# Shaping a minibinder for FlbT

How does a small protein cover a surface where greasy side chains lie among acids and amides? It must shield the nonpolar patches from water without leaving polar groups buried and unpaired. That is the problem posed by this site on FlbT, a flagellar biosynthesis repressor from Hyphomicrobiales. All structures and binding effects here come from computer prediction, not laboratory measurement.

Target sequence: MKKKSIRLTLRPHEKLFLNGAVIQVERRSTIELLNDATFLLETHVLQADETDTPLKQLYFAAQIMLIDPVNAAQARGLVLETLENLLRRVNDKTLLSGLYDCVDMMKDNRIFDMLKIIRGLYPREAEILGKPLPVKKRPVEKNEEKSGHDDNIPA

Starting binder, 85 residues: GRPPTSSEYFLGLYQRHLKQAKKNEKNQKAYLDGLRAEGKAPEHIVETAADILSFYRANIRFSRQVIKDGKARVARERAEEAARN

Here is the predicted structure of the unmutated complex.
């Protein structure tokens, strides 16, 4: 398979979580990852005080698997328990379809892809809970989002 | 000052998460209690509210355990650093 490096453009003081390190730059910089690595840009990190819905709680647990290697195994357990419980209880077809996709991503260890799926479900969750629709700022930089190589994140 | 260690950084993250999870649990419990007291909501609405409360409680348990482990790790790391000096 052809290898493609990943280039990340960071704004001043924008954080990058890389294999347990938390990195920021003084000025706008481009970083090239020359091999596979577990990372998450701050724009995709759900802040701890924003986890005010079930799916945001799921997202927070899942992102730990990418940003904190020390607690990744415990977070994986919580994610699996949460997915099982949600699949048993949720009746909405849109949410169910997305949650089954999350199970597939967990099986393939494609955690970044699972985070994208969860974010896509926020509007439907907000409708069901009677909350305002979430507004998610897109990265405006030309960062290529890491498309999950299916074996990029160790189990 | 010095930047926090990785253990210190993530411990702070989990402490803030626990604070939010407790707030979520308190608010959801009050909502569920209100639904039950009024007695007019369809059963599936009440059951959904109880399920959400259970999810928030699971996150509290997780956060408490990770915080406990993190505090022990930070204490151990600081003791090791002090012993080297």

Each variant is made from, and compared with, the best design so far, called the reference. Substitutions carry forward only when a variant becomes the reference. Residues belong to the binder unless marked as the target's.

## The middle of the two helices

Q: Q20, on helix 1, touches target A48 and D49, while F62, on helix 2, nestles among target I64, Q74, A75 and L78. Is Q20H+F62V expected to bind less well than the starting design?

A: Yes, much weaker binding is predicted. H20 keeps only target A48, and V62 only target L78. Valine probably leaves much of the ring's space empty, although either substitution could contribute.

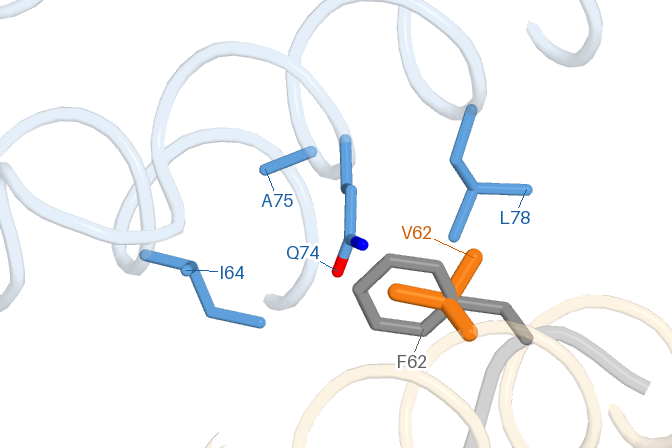
F62V, with the old side chain gray, the new one orange, and target I64, Q74, A75 and L78 blue. Each close-up shows one of several predicted models, with close polar atoms joined by dashes; the text follows the consensus of the predictions, so the two can differ.

Q: F10, on helix 1, lies against target F17, I67 and D68. Is F10N an upgrade or a downgrade?

A: A predicted downgrade. N10 hydrogen-bonds to target D68 but leaves both hydrophobic partners, and S6 loses its hydrogen bond to the backbone of target G20. The new polar contact apparently cannot repay the lost packing.

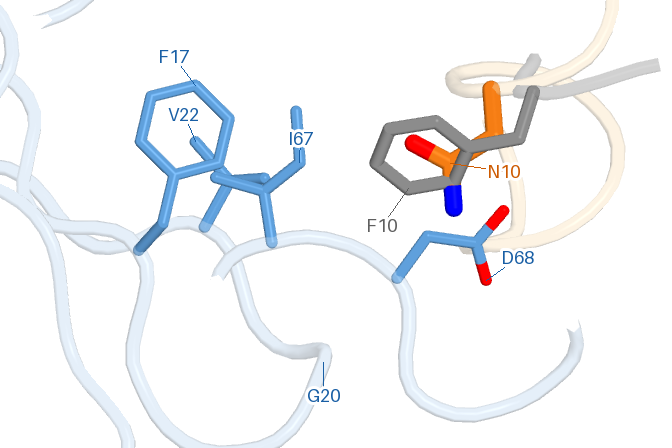
F10N beside target F17, G20, V22, I67 and D68.

Q: A58, on helix 2, just grazes target L78. How would you characterise the effect of A58W?

A: Unfavourable: modelled binding suffers. W58 reaches target E81 and T82, but on helix 1, Y9 loses target F17 and Y14 loses target N71. The bulky ring may nudge the binder out of position.

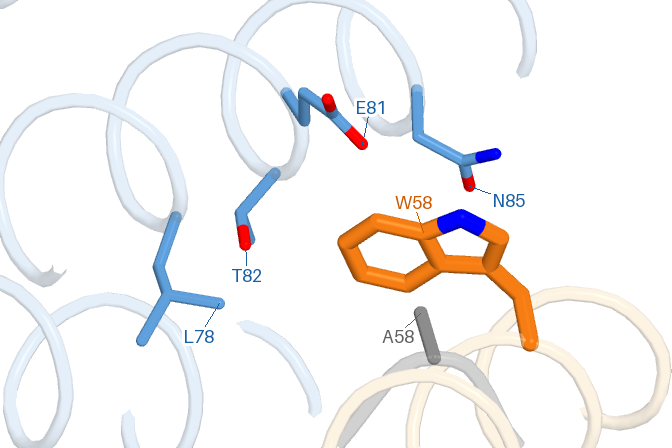
A58W with target L78, E81, T82 and N85.

Q: H17, on helix 1, rests on target T51 and F60, and A58 brushes target L78. Does H17Y+A58V compromise predicted binding?

A: No, it is predicted to strengthen it, and this variant becomes the reference. Y17 keeps both partners and adds target A48, while V58 only skims target L78 and E81. A larger ring may fill the space better, but neither substitution is tested alone.

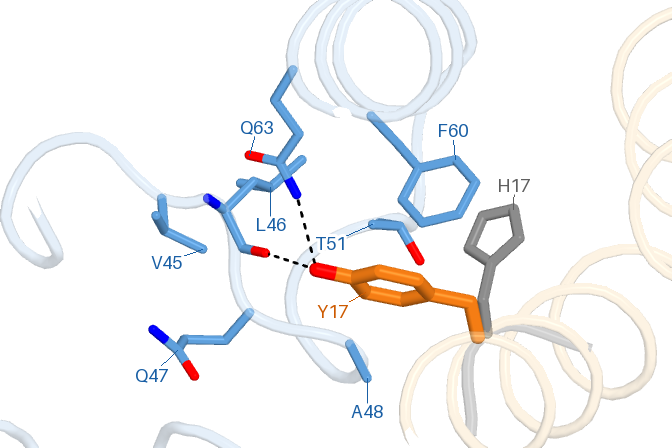
H17Y among target residues including A48, T51, F60 and Q63.

## The aromatic patches and their borders

Q: F10 now touches target F17, G20, I67 and D68, and F55, on helix 2, meets target P54, N85 and L86. Can I order F10L+F55Y without worrying about losing binding?

A: No, predicted binding drops sharply. L10 retains only target I67 and D68, and Y55 trades its partners for target Q57. Leucine may cover too little, and the tyrosine hydroxyl may be awkward to bury; their shares of the loss are unknown.

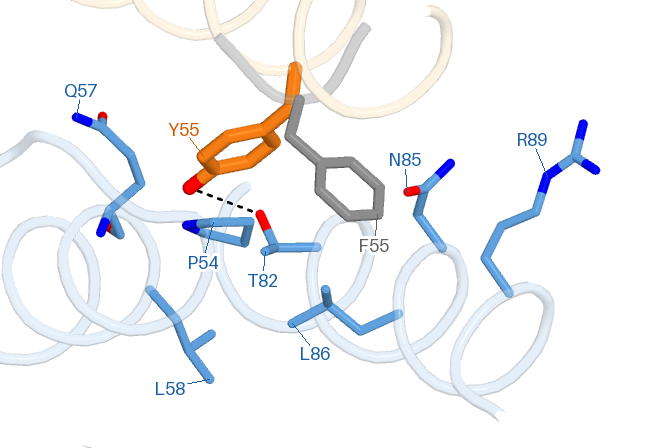
F55Y near target P54, Q57, T82, N85 and L86.

Q: On helix 1, Y9 leans on target F17 and V22, while Y31 has no lasting target contact. Is Y9I+Y31V expected to bind less well than the reference?

A: Yes, weaker binding is predicted. I9 reaches only target V22, and V31 stays out of contact. The flat ring at position 9 may matter, or two β-branched residues may make the helix less stable.

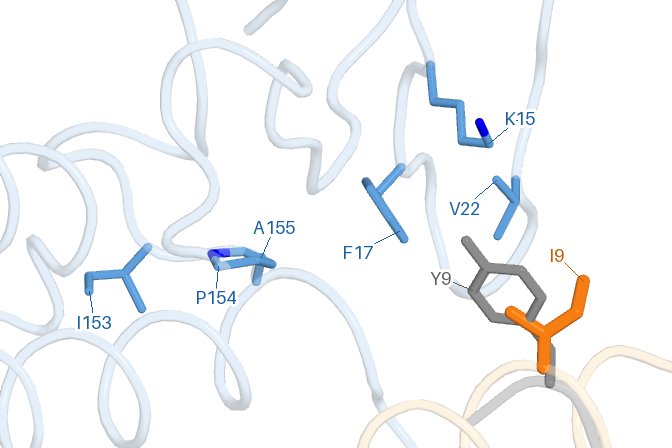
Y9I with target residues including K15, F17 and V22.

Q: F10 spans target F17, G20, I67 and D68, whereas S54, on helix 2, has no regular partner. Is F10N+S54A a step up or down?

A: A step down in predicted binding. N10 again exchanges hydrophobic packing for a hydrogen bond to target D68, and A54 adds no contact. Since F10N is unfavourable alone, it is the likely cause.

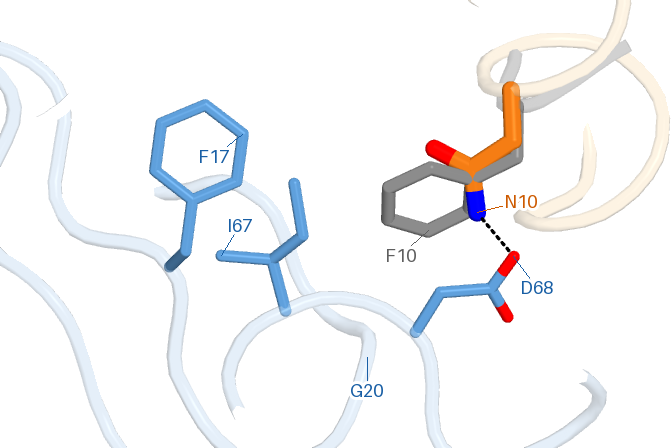
F10N against target F17, G20, I67 and D68.

## Around the target's acidic loop and neighbouring helices

Q: N24, on helix 1, hydrogen-bonds to the backbone of target T51. What is the effect of N24D?

A: Favourable: computed binding improves, and D24 joins the reference. The hydrogen bond disappears, leaving only glancing contact with target A48, D49 and T51. Elsewhere, T48 gains target P54 and the I52 backbone hydrogen-bonds to target Q57, while Y17 and F55 lose some packing. The shifted fit may help, but the local contacts do not explain the gain.

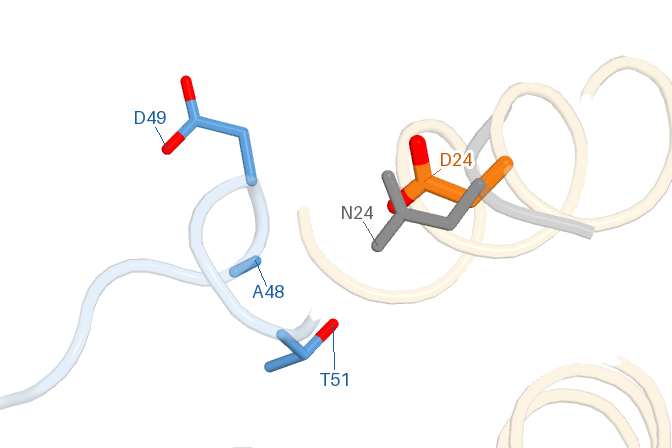
N24D near target A48, D49 and T51, with the old binder laid onto the new pose.

Q: D51, on helix 2, forms a salt bridge with target R89. Does D51Y compromise modelled binding?

A: Yes, a loss is predicted. Y51 touches target P54, N85, L86 and R89, but the salt bridge goes, as does the hydrogen bond from D69 to target Q74. The ring's bulk may disturb how helix 2 sits, so the lost charge need not be the cause.

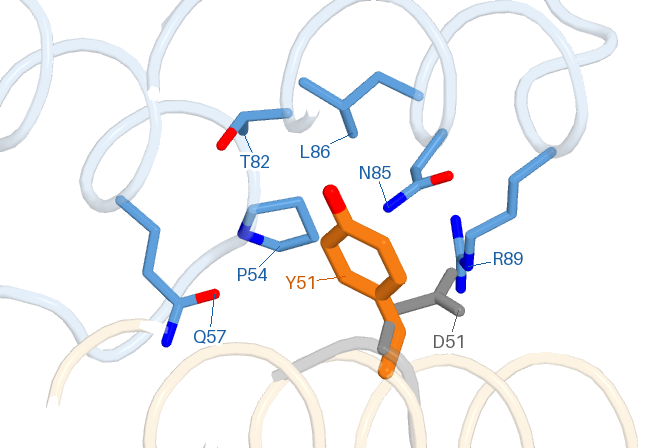
D51Y beside target P54, N85, L86 and R89.

Q: Y17 contacts target A48, F60 and I64, and F55 now sits against target Q57 and T82. Can I order Y17R+F55N without risking binding?

A: No, binding is expected to drop. R17 keeps only target F60, and N55 only target Q57, to which it hydrogen-bonds. Both changes replace a ring with a more polar group, probably sacrificing nonpolar burial at one or both sites.

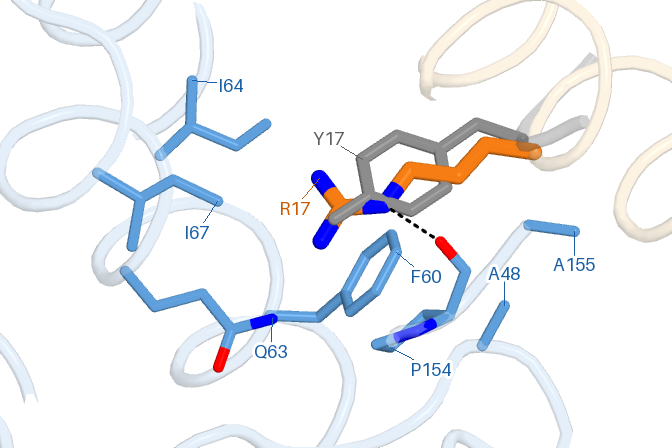
Y17R with target A48, F60, Q63, I64 and I67.

Q: On helix 2, I52 touches target T53, P54 and Q57, and V58 now rests on target L78 and E81. Is I52L+V58A expected to bind less well than the reference?

A: No, better binding is predicted, and this is the new reference, with position 58 back to alanine. L52 lies against target D52 and T53, giving up the backbone hydrogen bond to target Q57, while A58 barely reaches its neighbours. F55 regains target P54, N85 and L86, so the pair may let helix 2 settle more comfortably.

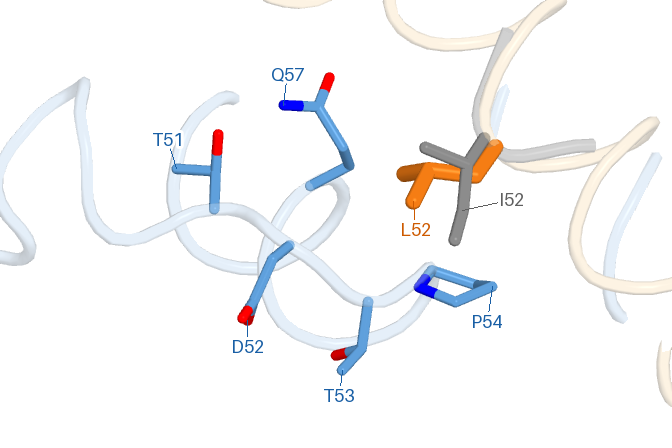
I52L alongside target T51, D52, T53, P54 and Q57.

Q: F10 meets target G20, I67 and D68, and F55 covers target P54, Q57, T82, N85 and L86. Is F10I+F55D an upgrade or a downgrade?

A: A predicted downgrade. I10 holds on to target D68 alone, and D55 to target Q57. Both lose their nonpolar partners, and a partly buried charge at position 55 may add to the cost.

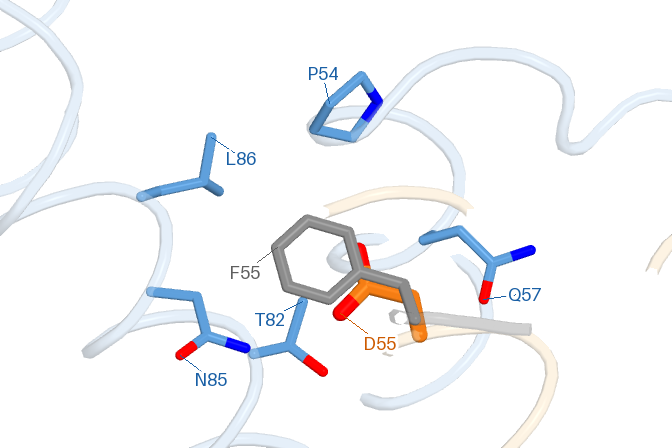
F55D with target P54, Q57, T82, N85 and L86.

Q: L52 contacts target D52 and T53, and S54 has no consistent partner. How would you characterise L52I+S54Q?

A: Unfavourable for modelled binding. I52 returns to target T53, P54 and Q57, Q54 grazes target N85, and F55 loses target P54, N85 and L86. This reversal suggests that leucine's shape suits position 52, though a second substitution clouds both comparisons.

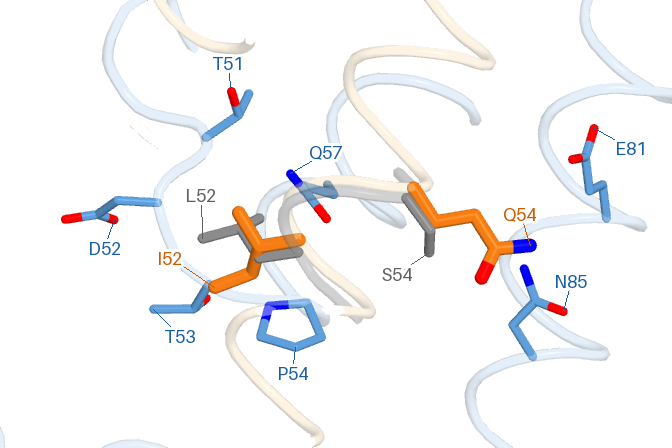
L52I+S54Q near target D52, T53, P54, Q57 and N85.

## Polar positions along the interface

Q: E38, on helix 1, makes no regular target contact, while N59, on helix 2, skims target Q57, F60 and L78. Does E38D+N59L compromise predicted binding?

A: No, predicted binding is about the same, and the reference stays. D38 remains out of contact, and L59 settles against target F60. Meanwhile H44, I45 and F55 lose target I128, L129 and P54 respectively, so gains and losses may cancel.

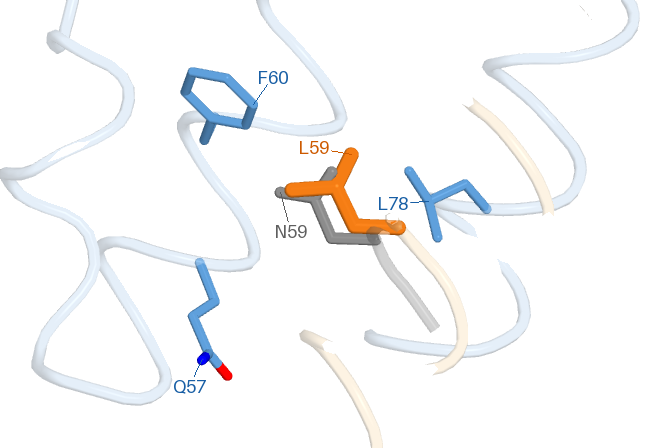
N59L beside target Q57, F60 and L78.

Q: Further along helix 2, Q65 touches target Q74, and V66 touches target N71 and Q74. Can I safely order Q65G+V66R?

A: Yes, binding is expected to hold steady, though the reference is unchanged. G65 loses its contact, while R66 keeps both partners and hydrogen-bonds to target N71. That bond may offset the loss, or neither may matter much.

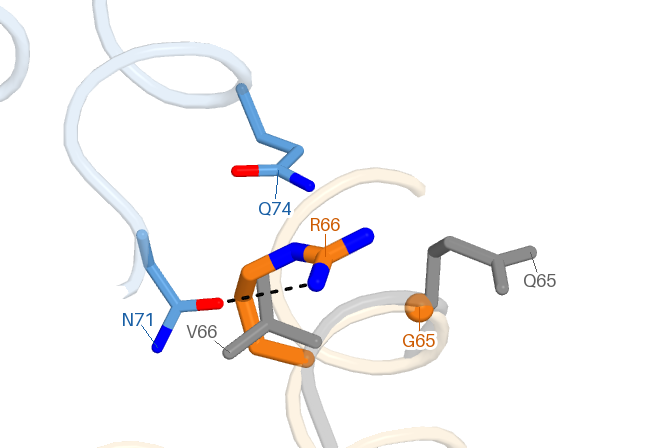
Q65G+V66R with target N71 and Q74.

Q: D51 pairs with the charge of target R89, and D69, also on helix 2, now only brushes target Q74. Is D51Q+D69S expected to bind less well than the reference?

A: No, comparable binding is predicted, and neither substitution is kept. Q51 lies against target P54 and R89 without a salt bridge, and S69 just reaches target N71. The charge pair appears dispensable when a flexible polar side chain takes its place.

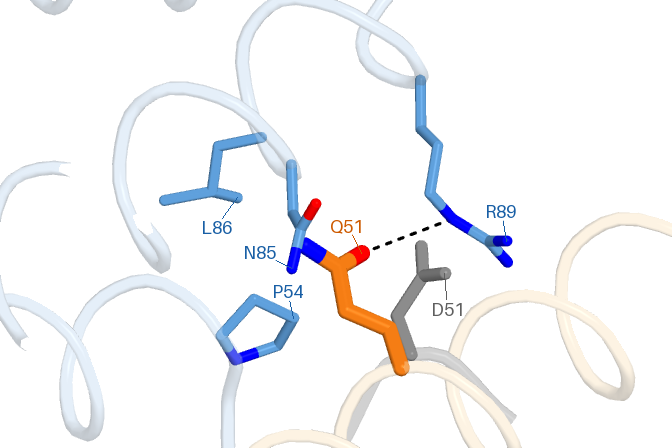
D51Q near target P54, N85, L86 and R89.

Q: Y9 rests on target V22, and R61, on helix 2, forms a salt bridge with target E81. Is Y9F+R61E an upgrade or a downgrade?

A: Neither; it is a predicted sideways move, so the reference stands. F9 still meets target V22, while E61 loses touch with the target. The tyrosine hydroxyl and this salt bridge probably contribute little, unless opposing effects cancel.

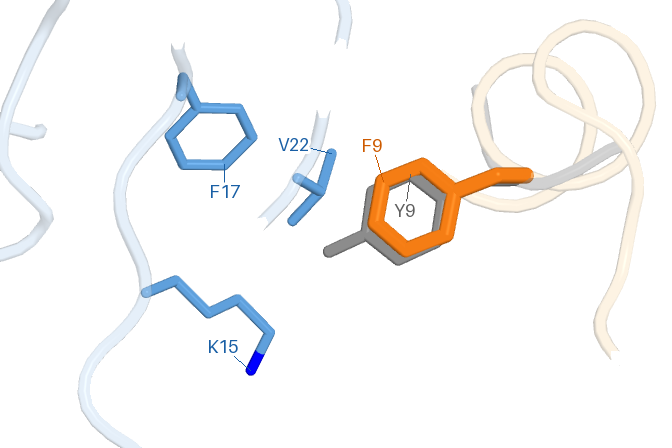
Y9F with target K15, F17 and V22.

## The whole interface

The best design is the starting binder with H17Y+N24D+I52L. It is predicted to bind far better than the start, and its interface is modelled with confidence.

Final sequence: GRPPTSSEYFLGLYQRYLKQAKKDEKNQKAYLDGLRAEGKAPEHIVETAADLLSFYRANIRFSRQVIKDGKARVARERAEEAARN

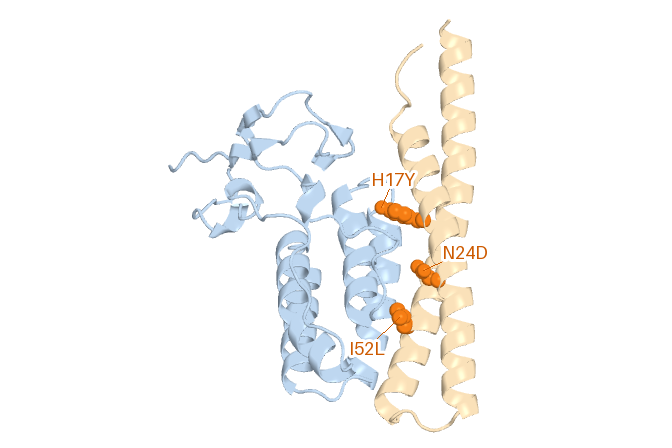
The final complex, with the target pale blue, the binder pale orange, and the changed side chains Y17, D24 and L52 as orange spheres.

The predictions favour a binder that lays aromatic rings from both helices onto FlbT. On helix 1, that means F10 against target I67, Y17 against target A48 and F60, and tyrosine or phenylalanine at position 9 beside target V22. On helix 2, it means F55 among target P54, N85 and L86, and F62 by target I64, A75 and L78. Only F10 is tested alone; the case for the others rests on paired substitutions.

Around those rings, the predictions favour aspartate at 24, leucine at 52 and a small side chain at 58. Position 51 accepts aspartate or glutamine, and positions 59, 61, 65, 66 and 69 tolerate the changes tried. They disfavour bulky rings at 51 or 58, and variants that shrink the anchoring rings or make them more polar, even when a new hydrogen bond comes in exchange.